A phenylalanine on a helix, with glutamates close by, offers a binder an aromatic surface amid negative charge. It belongs to an archaeal antitoxin Xre/MbcA/ParS-like toxin-binding domain-containing protein, and the binder here is a 122-residue nanobody. Every structure and binding effect below is computed, with nothing measured.

Target sequence, possibly a single domain of the protein: MYIDDLLKQDKFKELDTFLSEEMHKYAGNDLVKQMLKIWESEASARNWFYSKIIALGNKRPYDFCKEGKIKEVSNLLGRIEHGVYS

Starting nanobody, numbered sequentially rather than by an antibody scheme: QVQLQESGGGLVQAGGSLRLSCAVSGSDFSRMVMGWYRQAPGKQREFVASIGSLGATRYRDSVKGRFTISRDNAKNTVYLQMNSLKPEDTAVYYCNALRVRLEEGITASDYWGQGTQVTVSS

This is the structural model for those sequences.
């Protein structure tokens, strides 16, 4: 099923529900609070969380969190928050 | 292979209640977003309610406070409790399962039941 079909059938919000629940599960409360502080919305946090990030070796923050590497993602967000990009 | 079977529809007077059930066969029920949709004659299928894998719910505005979606992962079943029914609720009600995969990007598949008729008489 294509994303356009989901929007026509009002299922885009159901996809967002799944992605948000999965993000909260693997990121945990502290990292989600950190993401919401920086990205200022659930939608923006999701977009970042599932995007490939050069600073993470072109892996997603989701992939890091699923492997238990939550601290590496938190450290990257700390650099972004304070204006340091490595 | 995912299959969905609805039950619990019927004829009820306005102000009455019905409970719809949707039994899901196959694996992965607990990780699916489950939903109810409805279609009245001559109208497009419309969203009614959904429940996420961890229990987050969403409702069409016109049914908020009257309908409640729930799930029982042990029985692979989703329910729609419909209270204070109105003639406008008359439709075929369809169960939907949305499966999302994240292994390589984000992909989604949905599965539909056959539908169950709900008729609300005045």
């Amino acid at each position: 099923m294509y994303i356009d079909d989901l929007l026509k059938q009002d299922k885009f919000k159901e996809l967002d529900t799944f992605l948000s629940e999965e993000m909260h599960k693997y990121a945990g409360n502290d990292l989600v609070k950190q993401m919401l502080k920086i990205w200022e919305s659930e939608a923006s946090a999701r977009n970042w969380f599932y995007s490939k990030i050069i600073a993470l070796g072109n892996k997603r923050p989701y992939d890091f969190c699923k492997e238990g590497k939550i601290k590496e993602v938190s450290n990257l967000l700390g650099r972004i928050e304070h204006g340091v990009y490595s | 292979q995912v299959q969905l079977q609805e039950s619990g529809g019927g004829l009820v007077q306005a102000g009455g209640s019905l409970r719809l059930s949707c039994a899901v066969s196959g694996s992965d029920f607990s990780r699916m977003v489950m939903g109810w949709y409805r279609q009245a004659p001559g109208k497009q299928r419309e969203f009614v309610a959904s429940i996420g894998s961890l229990g987050a719910t969403r409702y069409r505005d016109s049914v908020k406070g009257r309908f409640t979606i729930s799930r029982d992962n042990a029985k692979n079943t989703v329910y729609l409790q419909m209270n204070s029914l109105k003639p406008e609720d008359t439709a075929v009600y369809y169960c939907n399962a949305l499966r999302v995969r994240l292994e390589e990007g984000i992909t989604a598949s949905d599965y539909w039941g056959q539908g169950t008729q709900v008729t609300v008489s005045s």

That phenylalanine is the target's Phe18, which the nanobody meets with Val33 in CDR1 and Val100 and Leu102 in CDR3. CDR2 hydrogen-bonds to the target's Glu14 and Glu21. Each round makes replacements in the nanobody and is compared with the template, the best design so far.

The first round changes serine 50 to lysine, alanine 56 to arginine and glutamate 103 to glutamine, and predicted affinity is far lower. Added positive charge looks attractive near glutamates, but forms no salt bridge here. Lys50 rests against the target's Glu14 without serine's hydrogen bond, and the backbone bonds from positions 55 and 56 to Glu21 disappear. Gln103 only grazes the target's Arg60, as before. The long side chains may crowd CDR2, and the template stays.

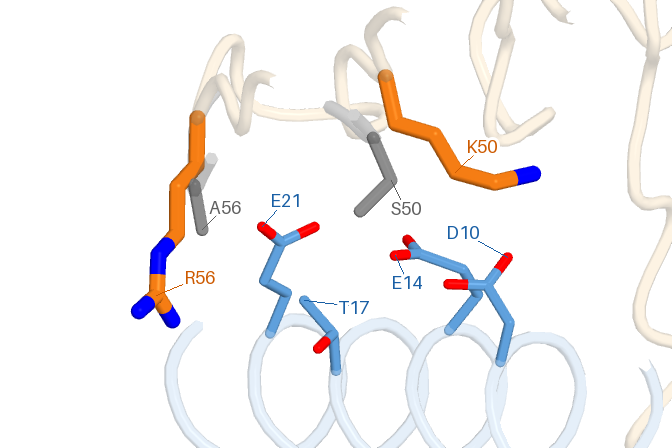
Serine 50 to lysine and alanine 56 to arginine near Glu14 and Glu21, with old side chains gray, new ones orange and target residues blue. Here and below, any dashes link polar atoms that lie close in one sampled model; some don't hold up in repeat predictions, and the text doesn't count them.

Next, glycine 52 to serine is expected to enhance affinity. Glycine merely brushes the target's Thr17 and Glu21, whereas serine hydrogen-bonds to Glu21. The neighboring Ser53 gives up its own bonds to that glutamate, so position 52 may simply be the better place for a donor. This becomes the template.

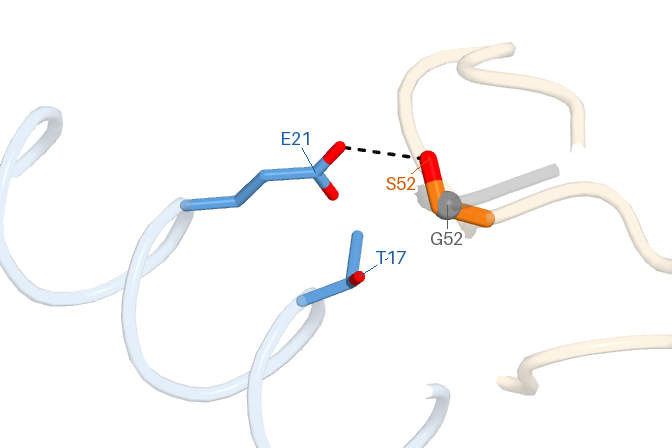
Glycine 52 to serine, with the target's Thr17 and Glu21.

With arginine 58 to tryptophan, predicted affinity is lower. The arginine lies near the target's like-charged Lys13, but also forms a salt bridge with Glu14. Tryptophan trades both for packing on Thr17, which apparently cannot repay the lost charge pair. Arg58 stays.

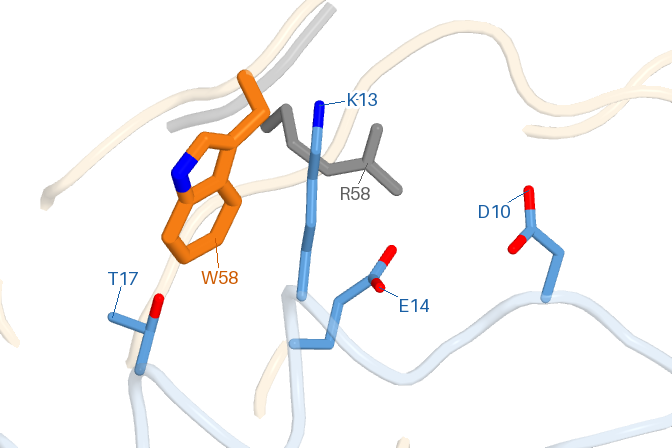
Arginine 58 to tryptophan, near the target's Lys13, Glu14 and Thr17.

Combining serine 50 to tyrosine, serine 52 to alanine and isoleucine 106 to leucine is expected to reduce affinity sharply. No reliable binding pose emerges. In the template, the serines bond to the target's Glu14 and Glu21, and Ile106 sits against its Leu19 and Tyr50. All are disturbed at once, so none can be singled out, and none of the replacements is kept.

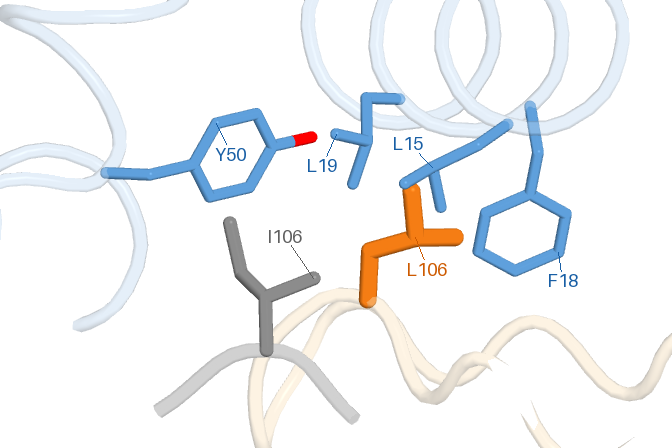
Isoleucine 106 to leucine, overlaid on the earlier pose near the target's Leu19 and Tyr50.

The next round pairs methionine 32 to leucine with leucine 98 to phenylalanine, and predicted affinity is higher. Leu98 packs only against the target's Glu14, while the larger ring also reaches Leu6, Lys11 and Leu15. Position 32 has no lasting target contact either way. Better filling at 98 is the likely explanation, though it is not tested alone. Both enter the template, despite a lost salt bridge between the nanobody's Arg31 and the target's Glu22.

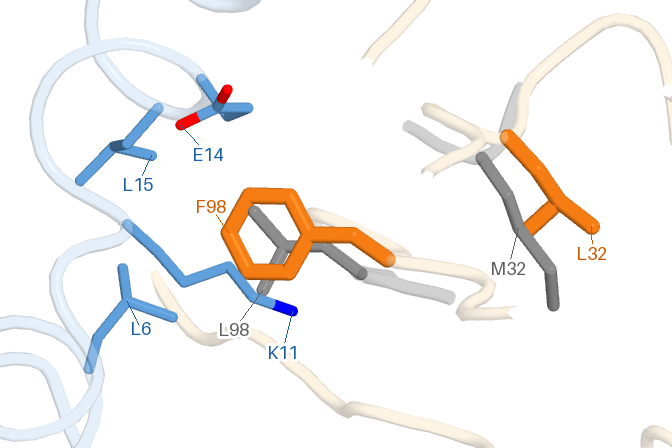
Leucine 98 to phenylalanine and methionine 32 to leucine, with the target's Leu6, Lys11, Glu14 and Leu15.

Valine 100 to serine, glycine 105 to arginine and isoleucine 106 to tyrosine together give far lower predicted affinity. The model cannot place this variant with confidence. Serine removes a hydrophobic group from the target's Leu15 and Phe18, and tyrosine adds bulk near its Leu19. Arginine puts a positive charge where glycine's backbone bonds to the target's Arg60. Any of these could be responsible, and all are dropped.

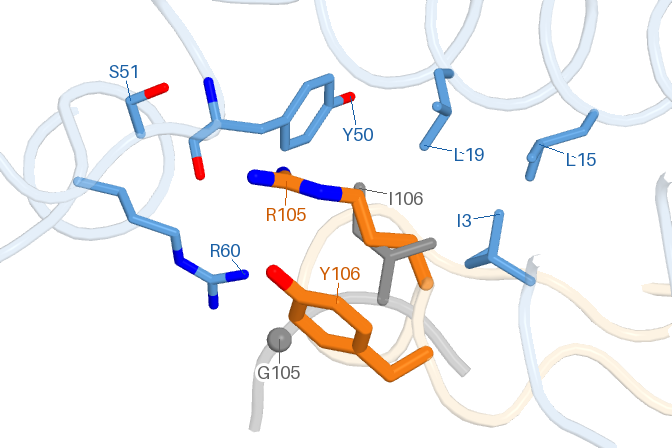
Isoleucine 106 to tyrosine and glycine 105 to arginine, overlaid on the earlier pose near the target's Leu19, Tyr50 and Arg60.

Alanine 56 to serine leaves predicted affinity about the same. Alanine hardly reaches the target, while serine hydrogen-bonds to its Glu21, and the nanobody's Arg31 regains its salt bridge. However, Ala108 and Asp110 in CDR3 lose contact with the target's Met1, perhaps canceling the gain. The template is unchanged.

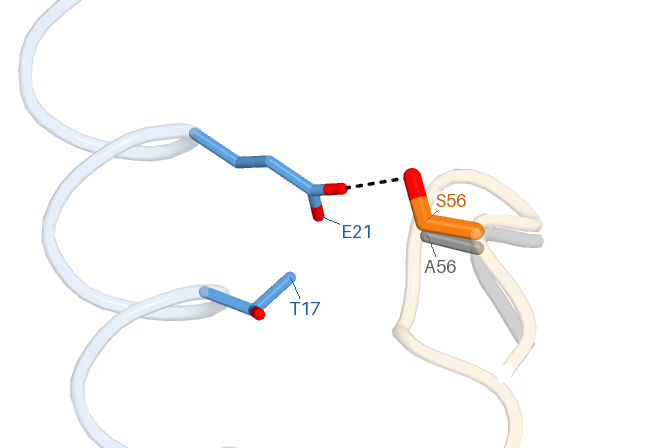
Alanine 56 to serine, beside the target's Thr17 and Glu21.

Changing valine 33 to tyrosine, serine 50 to histidine and leucine 102 to isoleucine is expected to reduce affinity greatly. The pose becomes too uncertain to read. In the template, Val33 and Ser50 both touch the target's Glu14, so two rings there may be too much. Isoleucine also branches differently from Leu102, which nestles among the target's Phe18, Glu22, Tyr50 and Tyr62. The set is discarded.

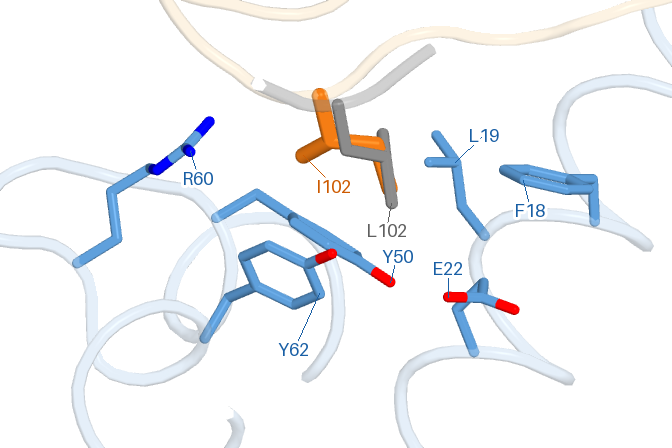
Leucine 102 to isoleucine, with the target's Phe18, Glu22, Tyr50 and Tyr62.

After glutamate 103 to glycine, predicted affinity is lower. The glutamate scarcely touches the target's Arg60. Glycine makes a backbone hydrogen bond to it, but the nanobody's Gly105 loses its own. That swap does not explain the decline, which might reflect a floppier loop or weaker long-range attraction. Glu103 remains.

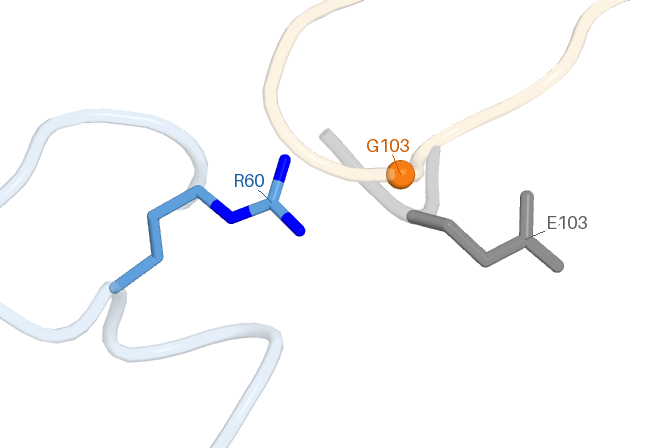
Glutamate 103 to glycine, next to the target's Arg60.

A round of serine 50 to threonine, serine 53 to isoleucine and alanine 56 to serine is expected to enhance affinity. Threonine preserves the hydrogen bond and packing with the target's Glu14. Position 53 goes from skimming Glu21 to packing on Phe18, and the nanobody's Arg31 again pairs with Glu22. Ser56 makes only glancing contact this time and was neutral alone, so the gain plausibly comes from position 50, position 53 or the combination. All three join the template.

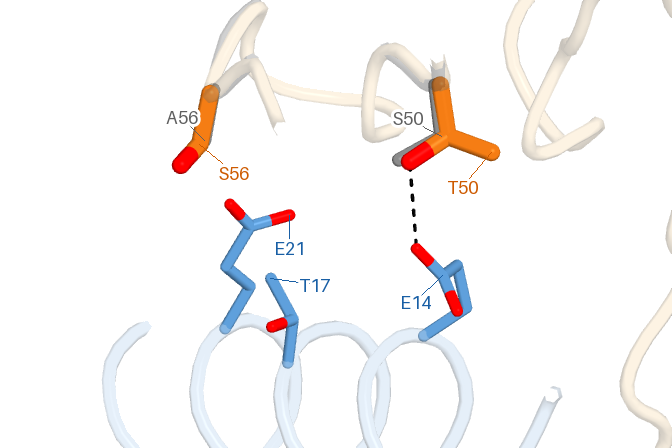
Serine 50 to threonine and alanine 56 to serine, with the target's Glu14, Thr17 and Glu21.

For valine 100 to tyrosine, predicted affinity is far lower. Valine fits against the target's Leu15 and Phe18, while the tyrosine variant finds no dependable pose. The space probably cannot take a large ring, so Val100 stays.

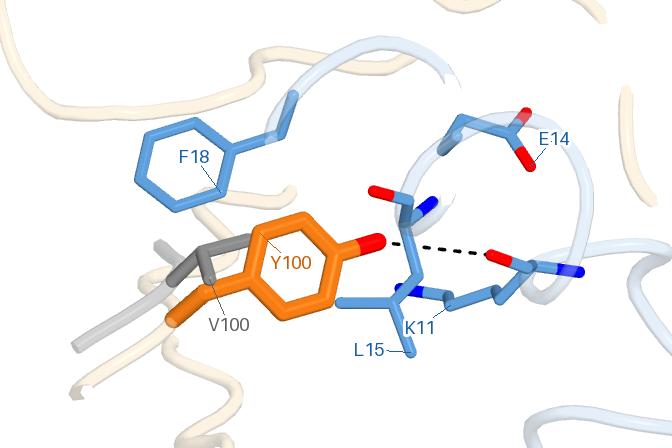
Valine 100 to tyrosine, near the target's Leu15 and Phe18.

Arginine 31 to tyrosine, leucine 54 to aspartate and serine 56 to glycine are together expected to reduce affinity. Tyr31 gives up the salt bridge to the target's Glu22 and only skims Phe18 and Lys25. Asp54 keeps the backbone bond and packing with Glu21 but brings a like charge close to it. Position 56 stays marginal. The charge changes are the likeliest cause, and the template stands.

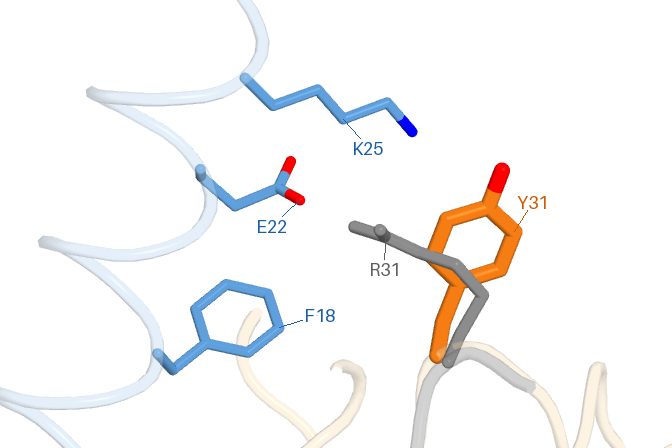
Arginine 31 to tyrosine, with the target's Phe18, Glu22 and Lys25.

Predicted affinity is essentially unchanged by valine 100 to isoleucine. Like valine, isoleucine packs against the target's Leu15 and Phe18, and the nanobody's Arg31 now touches Phe18 too. The site seems to tolerate an extra carbon without rewarding it, so valine is retained.

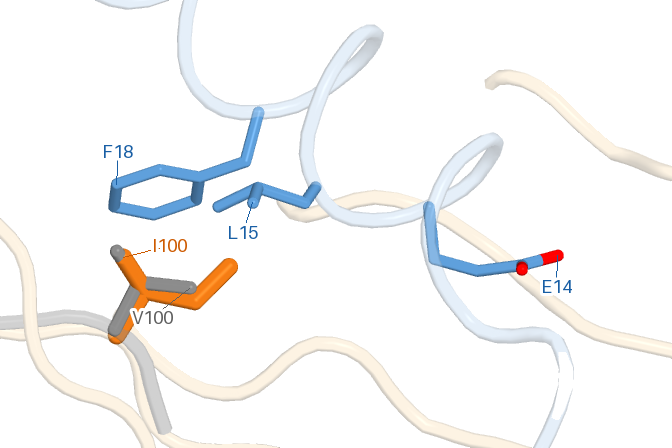
Valine 100 to isoleucine, with the target's Glu14, Leu15 and Phe18.

Pairing phenylalanine 98 to histidine with aspartate 110 to serine makes predicted affinity far lower. No trustworthy pose results. Histidine is a smaller, more polar ring to set against the target's Leu6 and Leu15, and serine cannot make aspartate's salt bridge to Lys11. Either could matter, and neither is adopted.

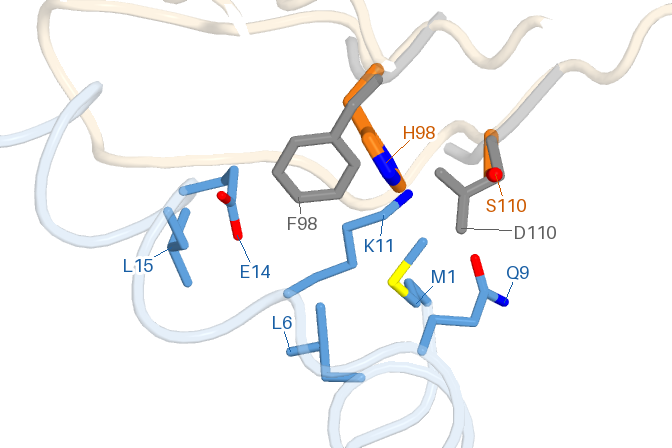
Phenylalanine 98 to histidine and aspartate 110 to serine, overlaid on the earlier pose near the target's Leu6, Lys11 and Leu15.

Leucine 102 to arginine is expected to reduce affinity steeply. Leucine packs against the target's Phe18, Glu22 and Tyr62, with its backbone bonded to Arg60. With arginine, the nanobody adopts a different pose in which this residue just brushes the target's Tyr85. A long, charged side chain appears unsuited to the original aromatic niche, and Leu102 stays.

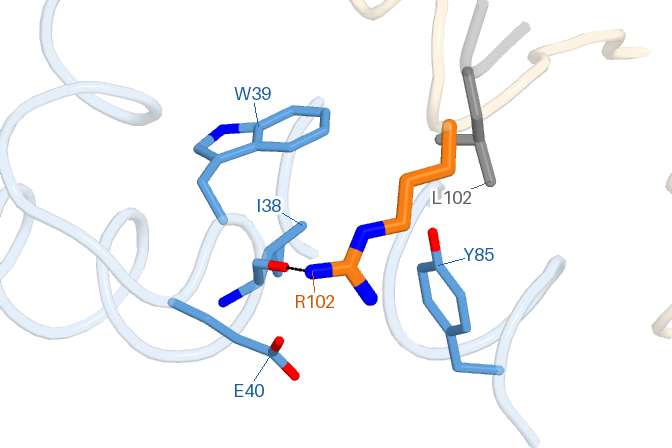
Leucine 102 to arginine, with the old binder overlaid on the new pose near the target's Trp39 and Tyr85.

With leucine 54 to alanine, predicted affinity holds about level. Both residues pack against the target's Glu21 and bond to it through the backbone, suggesting that the rest of the leucine adds little. The template keeps leucine.

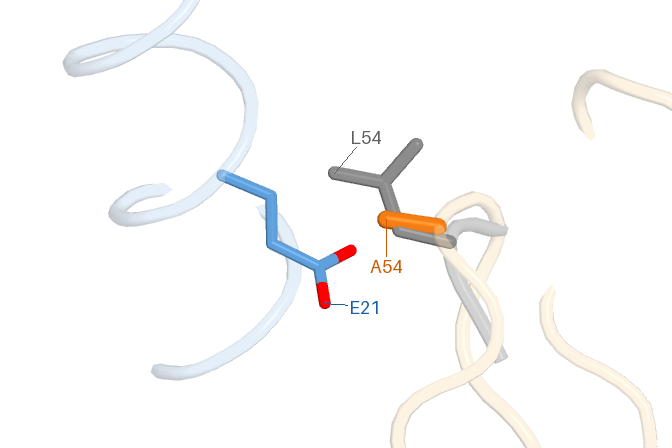
Leucine 54 to alanine, beside the target's Glu21.

The best design overall therefore carries Leu32, Thr50, Ser52, Ile53, Ser56 and Phe98 as its replacements. Its predicted affinity is far higher than the starting nanobody's, and its interface is modelled with confidence.

Final sequence: QVQLQESGGGLVQAGGSLRLSCAVSGSDFSRLVMGWYRQAPGKQREFVATISILGSTRYRDSVKGRFTISRDNAKNTVYLQMNSLKPEDTAVYYCNAFRVRLEEGITASDYWGQGTQVTVSS

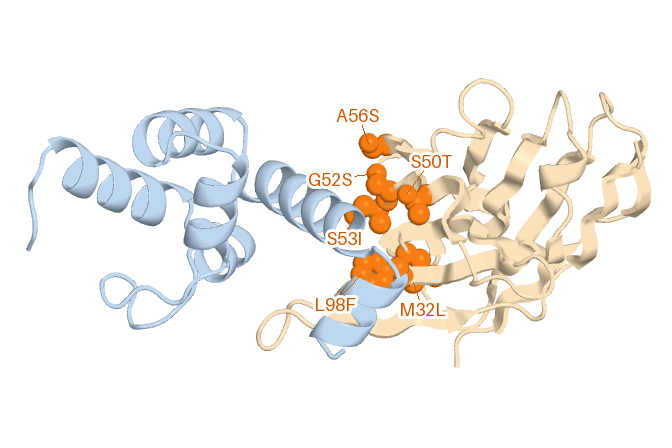
The final complex, with the target pale blue, the nanobody pale orange and side chains that differ from the start as orange spheres.

The predictions favor a closely fitted hydrophobic center. Around the target's Leu15, Phe18 and Tyr62, that means valine or isoleucine at nanobody position 100 and leucine at 102, supported by Val33 and Ile53. The nanobody's Phe98 extends this surface toward the target's Leu6, and Ile106 covers its Leu19 and Tyr50. The evidence for positions 33, 53, 98 and 106 comes only from combined replacements.

Around that center, they favor small hydroxyl side chains at nanobody positions 50 and 52, bonding to the target's Glu14 and Glu21. Salt bridges complete the rim, from the nanobody's Arg58 to Glu14, Arg31 to Glu22 and Asp110 to Lys11. Position 54 accepts leucine or alanine, and 56 accepts alanine or serine. The replacements to avoid are tyrosine at 100, arginine at 102, tryptophan at 58 and glycine at 103, and probably also bulky side chains at 50 and negative charge beside the target's Glu21.